A minibinder against 3-hydroxybutyryl-CoA dehydratase

The surface our binder covers is a stretch of beta strand and the loop that follows it, on 3-hydroxybutyryl-CoA dehydratase from Pseudomonadota. Every structure here is computed, and every verdict on binding is a prediction drawn from a modelled interface, with nothing measured.

The target sequence, possibly one domain of the protein: MDGSGRHYDEVRLGDAFRRSLTVTDTHLVVGAGLIGDFNPHHVDDAYAAGTRFGTRVLHGVMTSAIMGGAVGMIFHGTAVAYLEHATRFVAPVRAGDTLTTTWTVVGRTDKPKHGGGIVAMRATAVNQRGETVAEGDGKMLVRASAAWIAAHARGGGAPAKRTPRKKPPARRK

The starting minibinder, 82 residues long: SKMYGYLKIRLSLDDENGDFVAVKAKADADNDDDDDEDDLLYNLVITFIDKDGNESILEDVVVSSEEEIDELFDAAVEEALN

The two are predicted to dock like this:
Amino acid sequence: MDGSGRHYDEVRLGDAFRRSLTVTDTHLVVGAGLIGDFNPHHVDDAYAAGTRFGTRVLHGVMTSAIMGGAVGMIFHGTAVAYLEHATRFVAPVRAGDTLTTTWTVVGRTDKPKHGGGIVAMRATAVNQRGETVAEGDGKMLVRASAAWIAAHARGGGAPAKRTPRKKPPARRK
Amino acid sequence: SKMYGYLKIRLSLDDENGDFVAVKAKADADNDDDDDEDDLLYNLVITFIDKDGNESILEDVVVSSEEEIDELFDAAVEEALN
């Protein structure tokens, strides 16, 4: 992994980024402590052996976090804010599972006033047996290159056919 | 694949003061023992988190699909952020 992240203008629809990680007993133990969730199907081998899963399982929130880490590394140094993260949990994750997360760019929304744009992405996390364990969506505000920012300052000399001014979101409460 | 759990968080960046607020949805399937198909119901809670970290419940309902979760989430975001 090189240490430079993608700028907003360096990603295109359909670009896919994969990262693999083996879930270990440490993830289960540390996860329970971090979350404060000690339900026995996460922490008790004897109990978990009697469940439909047959073994201890990772907290879904930890799977979500692993997927979030993968997207953060795509935009290392260029991520401004991770605006939306959605995870759908579809199968259990066990110690010893290797999860391959694939994030695919599905949308871009220019935000020149924020120096870049929003990259919308969709993910799957698939285990070593080819089973999907989670699906996700994410939206990241990503900084564009200096050249892109300069070209888009105040519309970058846009023609007289400018679109109507967008209404800003209403302030809450 | 059947979804047994769902988590979604959306932050707002439209405040000139740089304050962030959020809308969070958490749903968990009510999966009866042998019910694998068309009977899944979800216990959905949607919360608003203000700039000071105070949480308030926007929705606490039972829903029957991911599409319904997304519709309620989008409505909550529109109401809370617009």
């Amino acid at each position: 992994m090189d240490g430079s992240g993608r700028h907003y203008d360096e990603v295109r629809l359909g670009d896919a980024f994969r990262r693999s990680l083996t879930v270990t007993d440490t993830h289960l133990v540390v996860g329970a402590g971090l979350i404060g969730d000690f339900n026995p199907h996460h922490v008790d081998d004897a109990y978990a052996a009697g469940t439909r899963f047959g073994t201890r399982v990772l907290h879904g929130v930890m799977t979500s976090a692993i997927m979030g880490g993968a997207v953060g590394m795509i935009f290392h140094g260029t991520a401004v804010a991770y605006l939306e993260h959605a995870t759908r949990f579809v199968a259990p994750v066990r110690a010893g599972d290797t999860l391959t997360t694939t994030w695919t760019v599905v949308g871009r929304t220019d935000k020149p006033k924020h120096g870049g744009g929003i990259v919308a992405m969709r993910a799957t996390a698939v285990n070593q047996r080819g089973e999907t364990v989670a699906e996700g969506d994410g939206k990241m505000l990503v900084r564009a290159s200096a050249a892109w920012i300069a070209a888009h300052a105040r519309g970058g000399g846009a023609p007289a056919k400018r679109t109507p001014r967008k209404k800003p979101p209403a302030r809450r409460k | 694949s059947k979804m047994y759990g769902y988590l979604k968080i959306r932050l707002s960046l439209d405040d000139e003061n740089g304050d962030f607020v959020a809308v969070k949805a958490k749903a968990d399937a009510d999966n009866d023992d042998d019910d694998d198909e068309d009977d899944l119901l979800y216990n959905l809670v949607i919360t608003f988190i203000d700039k000071d970290g105070n949480e308030s419940i926007l929705e606490d309902v039972v829903v029957s699909s991911e599409e319904e979760i997304d519709e309620l989430f989008d409505a909550a975001v529109e109401e809370a952020l617009n």

At the outset, the binder's first strand lies alongside the target's, with backbone hydrogen bonds from binder Y4, G5, L7, I9 and L11 to target F89, T87, H85 and L83. On one face of this shared sheet, binder K8 and R10 form salt bridges with target E84, while binder M3, Y6 and E66 gather around target R88. On the other, binder L7 and L11 rest against target F89 and L83.

A script chooses the swaps, all of them in the binder. Each design is built on the best so far, which we call the baseline, and is compared with it.

Design 1. With D15W+V21P, predicted affinity is far lower. Neither binder position has a steady contact with the target beforehand, and afterwards there is no reliable pose to inspect. Proline lacks the backbone NH that a strand uses for pairing, so V21P may damage the binder's second strand, although the tryptophan could also contribute. We keep the starting design.

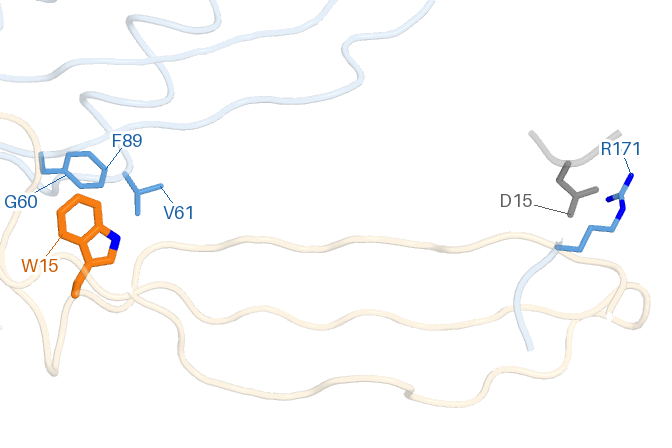
D15W on the earlier design's pose, with target G60, V61, F89 and R171; in all close-ups the old side chain is gray, the new one orange and the target's residues blue. Only one of the repeated predictions is pictured each time, with dashes for its possible hydrogen bonds; the discussion ignores those that don't recur across predictions.

Design 2. R10N+A80R ranks worse and is dropped. Binder R10 trades its salt bridge and packing with target E84 for an asparagine hydrogen bond, and the pose shifts. The positive charge close to target K139 goes away too. Position 80, in the binder's helix, has no lasting target contact in either form. The lost charge pair is a tempting explanation, but we cannot separate the two swaps.

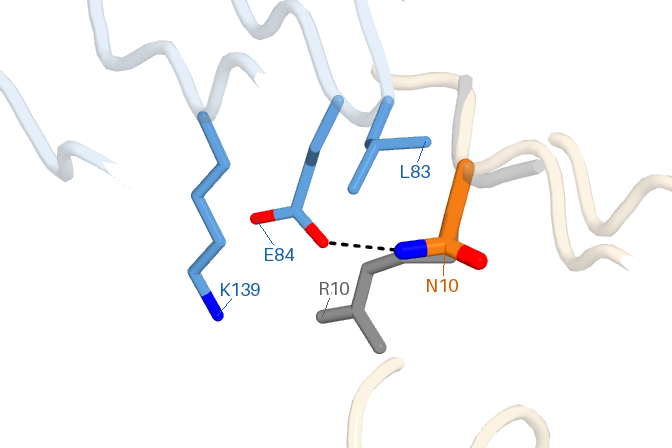
R10N with target L83, E84 and K139.

Design 3. For R10K+A80D, predicted affinity is about the same. Lysine is long and positive like arginine, and it keeps both the packing and the salt bridge with target E84. Binder D80 stays clear of the interface. The swap at position 10 appears to preserve the local chemistry, and the baseline stands.

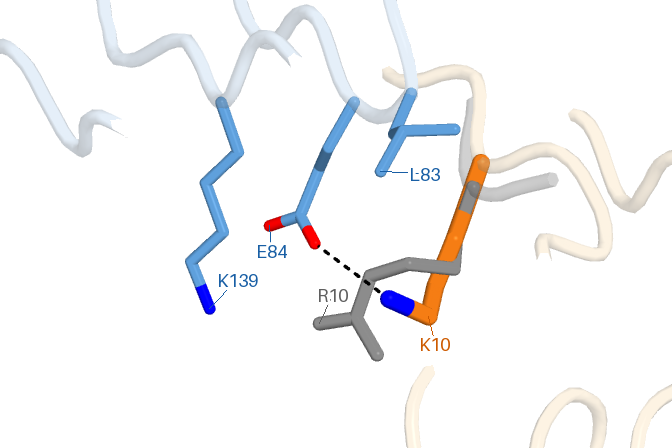
R10K with target L83, E84 and K139.

Design 4. R10S+L11A also ranks about level, so it is not adopted. Binder S10 touches target E84 and hydrogen-bonds to it. Binder A11 keeps the backbone bond to target L83 but loses leucine's packing, and as the pose shifts, binder L7 picks up target V61. The salt bridge from position 10 therefore looks dispensable, at least here, and its loss is an incomplete explanation for design 2.

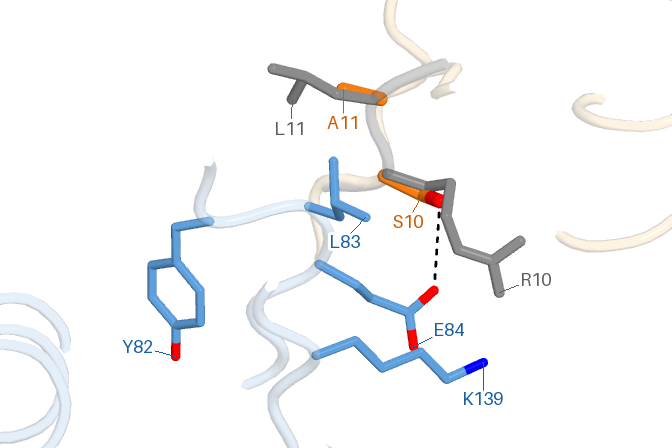
R10S+L11A with target Y82, L83, E84 and K139.

Design 5. D34P+I57E is predicted to boost binding, and it becomes the baseline. Binder position 34, previously out of contact, now packs its proline against target R52, while position 57 has no steady contact before or after. The pose moves: binder D33 gains packing and a salt bridge with R52, and binder L7 reaches target V61. Binder R10 no longer packs against target E84 or sits close to target K139. Perhaps proline reshapes this acidic loop to suit the arginine, but neither swap can claim the gain alone.

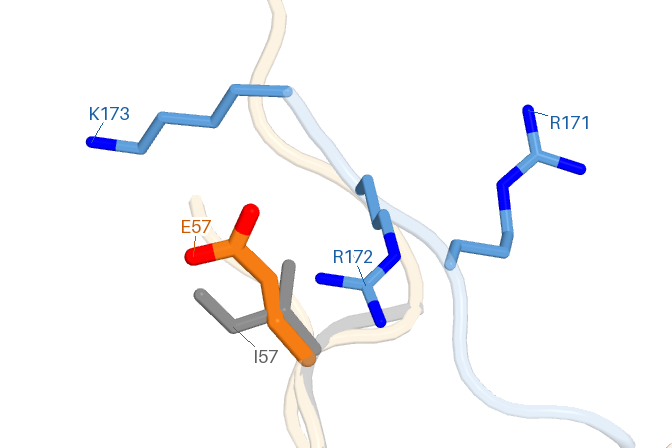
I57E with target R171, R172 and K173, the old binder laid onto the new pose.

Design 6. The modelled interface deteriorates sharply with D32W+D33W, which we discard. In the baseline, binder D32 grazes target R52 and F53, and binder D33 forms the salt bridge with R52. With the tryptophans, no dependable pose emerges. Replacing small acids with bulky rings removes charge that complements the arginine and may distort the loop as well.

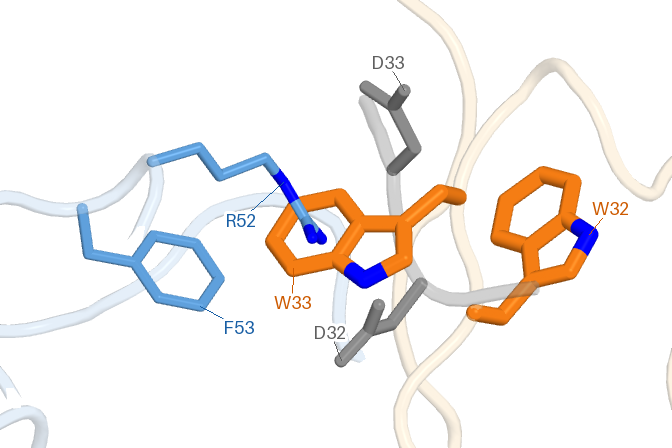
D32W+D33W on the earlier design's pose, with target R52 and F53.

Design 7. I9R+E59Y ranks far worse. Binder I9 normally makes a backbone bond with target H85 in the middle of the paired strand, whereas binder E59 has no steady target contact. The variant cannot be placed with confidence. Isoleucine favors strands and shares a face with the binder's leucines, so a charge there may upset the fold or the pairing, though E59Y is not ruled out. The baseline is unchanged.

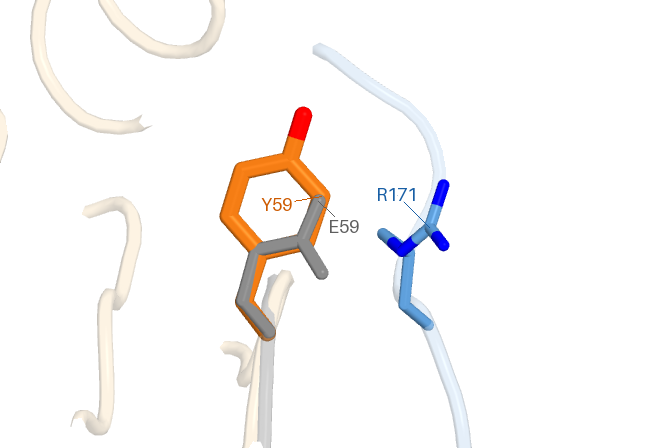
E59Y on the earlier design's pose, with target R171.

Design 8. K8R+V21I is predicted to diminish binding and is set aside. Like the lysine, binder R8 lies against target E84 and A86. It adds salt bridges to target E84 and D137, but also brings positive charge near target R88. The pose shifts, restoring binder R10's packing on E84 while binder L7 loses target V61 and binder D33 loses target R52. Position 21 remains off the interface. Repulsion and the lost contacts may outweigh what the new salt bridges offer.

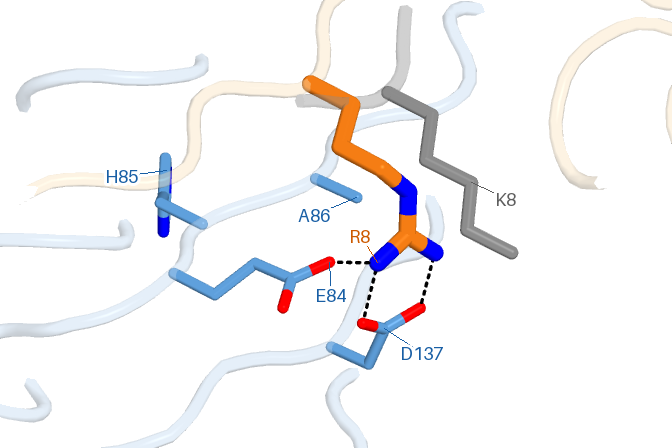
K8R with target E84, H85, A86 and D137.

Design 9. Predicted affinity is much lower for M3K+L11E, and neither swap is kept. Beforehand, binder M3 packs against target R88, and binder L11 against target L83, with which it also pairs its backbone. Afterwards the pose is uncertain. Both swaps look chemically awkward: one sets a positive charge beside an arginine, the other an acid beside a leucine. Since alanine is tolerated at position 11 in design 4, any harm there probably comes from the charge more than the lost packing.

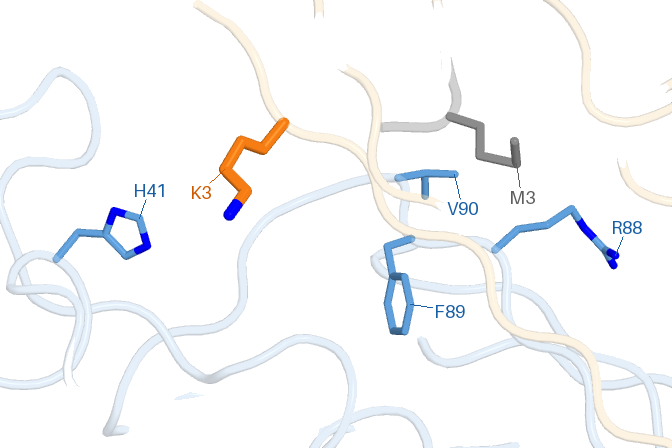
M3K on the earlier design's pose, with target H41, R88, F89 and V90.

Design 10. F48R+L58M leaves the ranking essentially unchanged. These positions sit in the binder's third and fourth strands, with no steady target contact before or after. The only difference at the interface is that binder R10 comes near target K139 again, at no evident cost. We stay with the baseline.

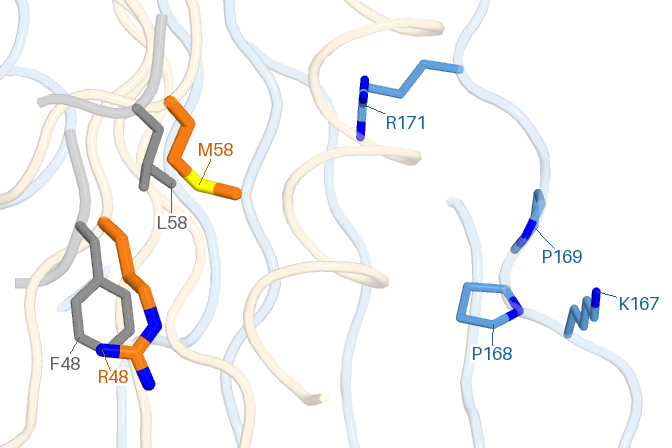
F48R+L58M with target K167, P168, P169 and R171.

Design 11. With K8T+E57T, the modelled interface deteriorates badly. Binder K8 lies across target E84 and A86 in the baseline, position 57 is out of contact, and the variant has no trustworthy pose. Threonine is short and neutral, so it may fail to cover that acidic patch as lysine does. This makes K8T the likelier cause, without isolating it. Both swaps are dropped.

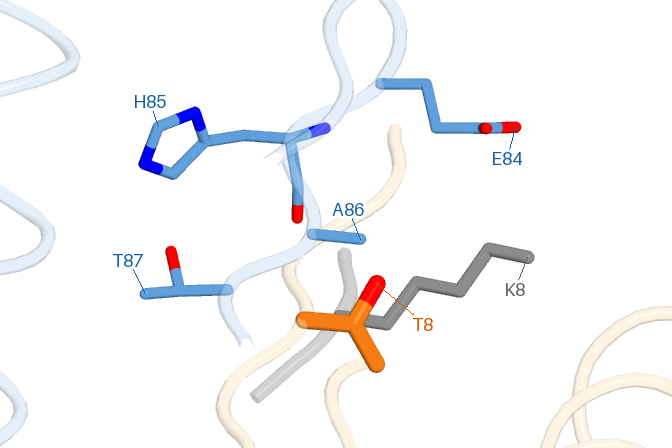
K8T on the earlier design's pose, with target E84, H85, A86 and T87.

Design 12. L13D+D33W ranks far below the baseline and goes no further. Binder L13 has been resting on target A81, L83 and L141, a nonpolar patch that would poorly accommodate an aspartate. D33W again removes an acid that pairs with target R52, as in design 6. With no reliable pose for the variant, either swap, or both, could be responsible.

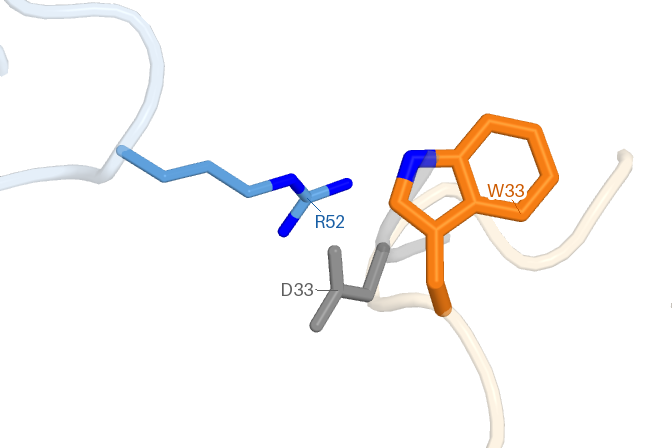
D33W on the earlier design's pose, with target R52.

Design 13. Predicted affinity is higher with L11F+L13Y, our new baseline. Binder F11 keeps the backbone bond to target L83, though not leucine's packing. Binder Y13 still touches target A81, gives up L83 and L141, and adds a hydrogen bond to the backbone of target Y82, which may secure this end of the strand. Binder R10 packs on target E84 again. Binder D33 loses its contacts with target R52, so that particular salt bridge is evidently not required.

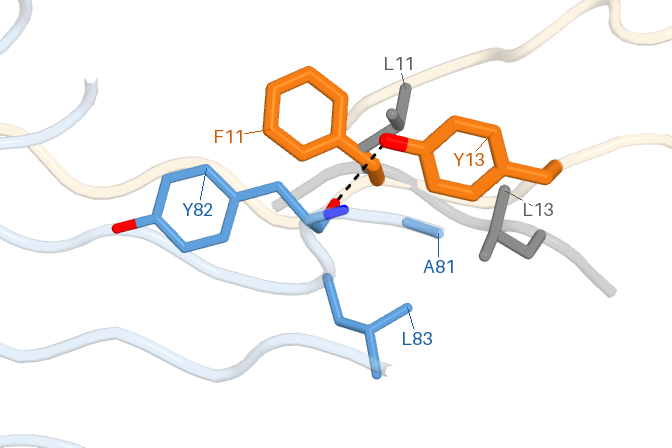
L11F+L13Y with target A81, Y82 and L83, the old binder laid onto the new pose.

Design 14. S12Y+E79Q makes no real difference to predicted affinity and is not carried forward. Binder position 12 lies between the two newly placed aromatics, yet neither serine nor tyrosine there holds a contact with the target. Strand side chains alternate faces, so neighbors can have very different roles. Position 79, in the binder's helix, also stays out of contact.

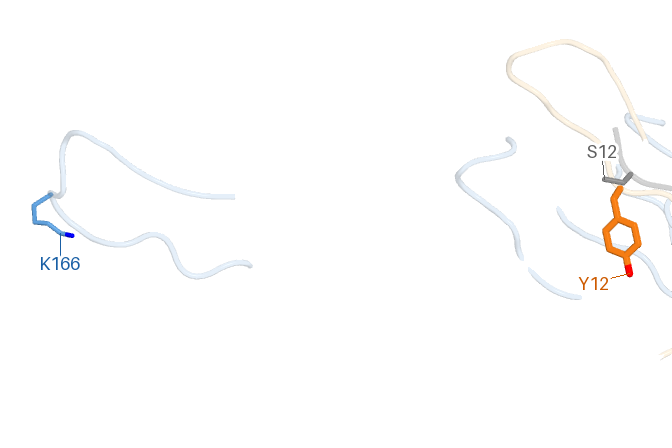
S12Y with target K166.

Design 15. Y4F+E16D ranks about even. Binder F4 keeps the backbone bond to target F89 and the packing on V90, and adds packing on F89 and A91. Binder position 16 stays off the interface. The tyrosine hydroxyl seems unnecessary here, and the extra contacts bring no clear benefit, so the baseline holds.

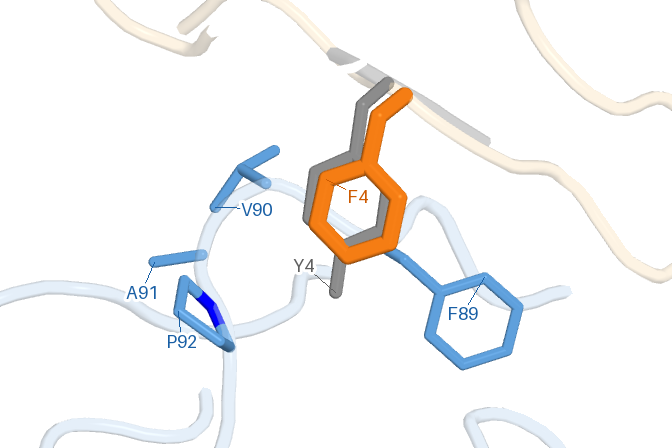
Y4F with target F89, V90, A91 and P92.

Design 16. For P34A+E57I, the modelled interface holds steady, and the baseline stays. By now binder P34 only brushes target R52, and alanine loses even that. Position 57 returns to its original isoleucine, still without contact. Neither residue introduced in design 5 seems essential in this setting. Removing the original D34 may be what matters there, but the contacts do not settle it.

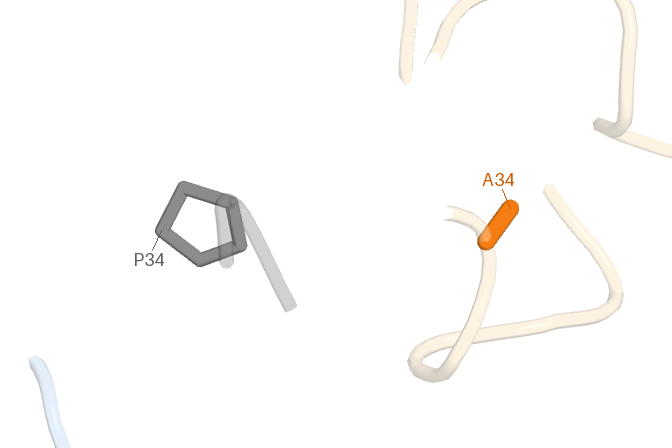
P34A, the old binder laid onto the new pose, with no target residue close enough to be drawn.

Design 17. Y13F+N82S is predicted to diminish binding, so we keep the baseline. Without its hydroxyl, binder residue 13 loses both the hydrogen bond to the backbone of target Y82 and the packing on target A81. The binder's own residue 82, at its C terminus, has no steady contact either way. This suggests that the hydroxyl anchors the ring, although N82S comes along with the change.

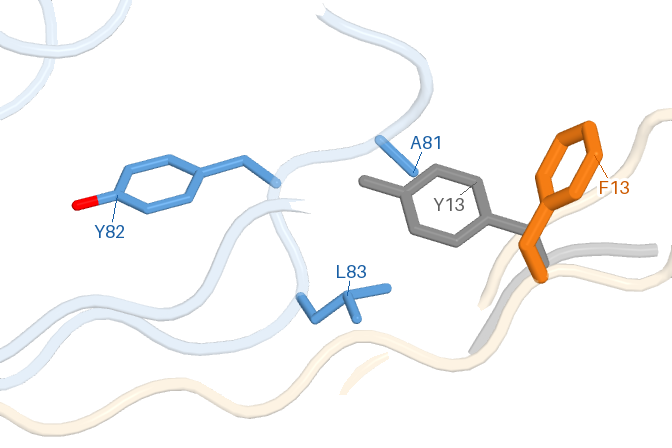
Y13F with target A81, Y82 and L83.

Design 18. M3Q+Y6T ranks far worse and is discarded. Binder M3 and Y6 both pack against target R88 in the baseline, and replacing them leaves no convincing pose. Methionine and an aromatic ring can lie along an arginine's side chain, a job that polar glutamine and short threonine probably do less well. Their separate contributions remain unknown.

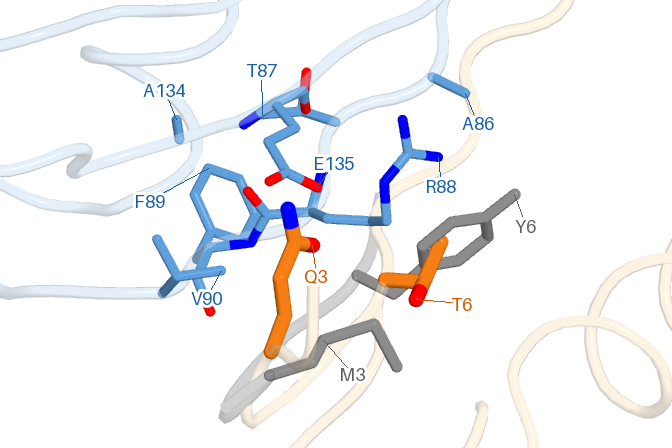
M3Q+Y6T on the earlier design's pose, with target A86, T87, R88, F89, V90, A134 and E135.

The best overall is design 13, which carries L11F+L13Y+D34P+I57E. It ranks far better than the start, and its predicted interface is confident.

Its sequence: SKMYGYLKIRFSYDDENGDFVAVKAKADADNDDPDDEDDLLYNLVITFIDKDGNESELEDVVVSSEEEIDELFDAAVEEALN

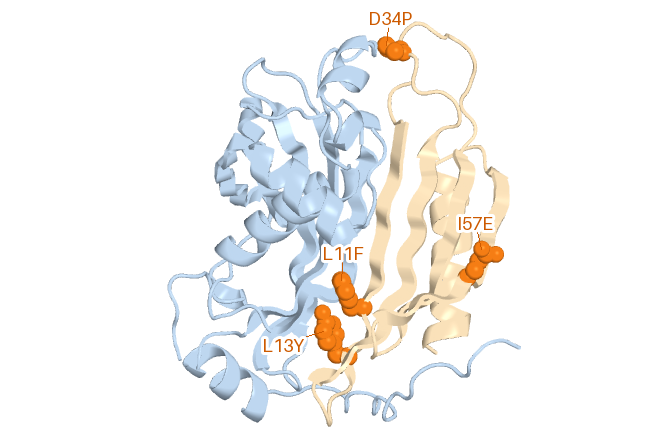
The whole final complex, with the target pale blue, the binder pale orange and the side chains that differ from the start as orange spheres.

So what does this target want? The predictions favor a binder strand, from position 4 to 11, paired backbone to backbone with the target between F89 and L83. Around target R88, they favor methionine at binder position 3, tyrosine at 6 and an acid at 66, though that acid is never varied. Lysine at 8 suits target E84 and A86, while position 10 accepts arginine, lysine or serine.

On the other face, the predictions favor uncharged, nonpolar side chains: L7 against target V61 and F89, isoleucine at 9, and phenylalanine, leucine or even alanine at 11. Either tyrosine or phenylalanine serves at position 4, beside target V90. At 13 they favor tyrosine, with its hydrogen bond to the target backbone. An acidic binder loop complements target R52, through D32 in the final model.

Since the swaps come in pairs, the cautions are inferences. The predictions argue against charge at binder positions 9, 11 and 13, polar replacements at 3 and 6, arginine or threonine at 8, tryptophans in the acidic loop, and proline within a strand.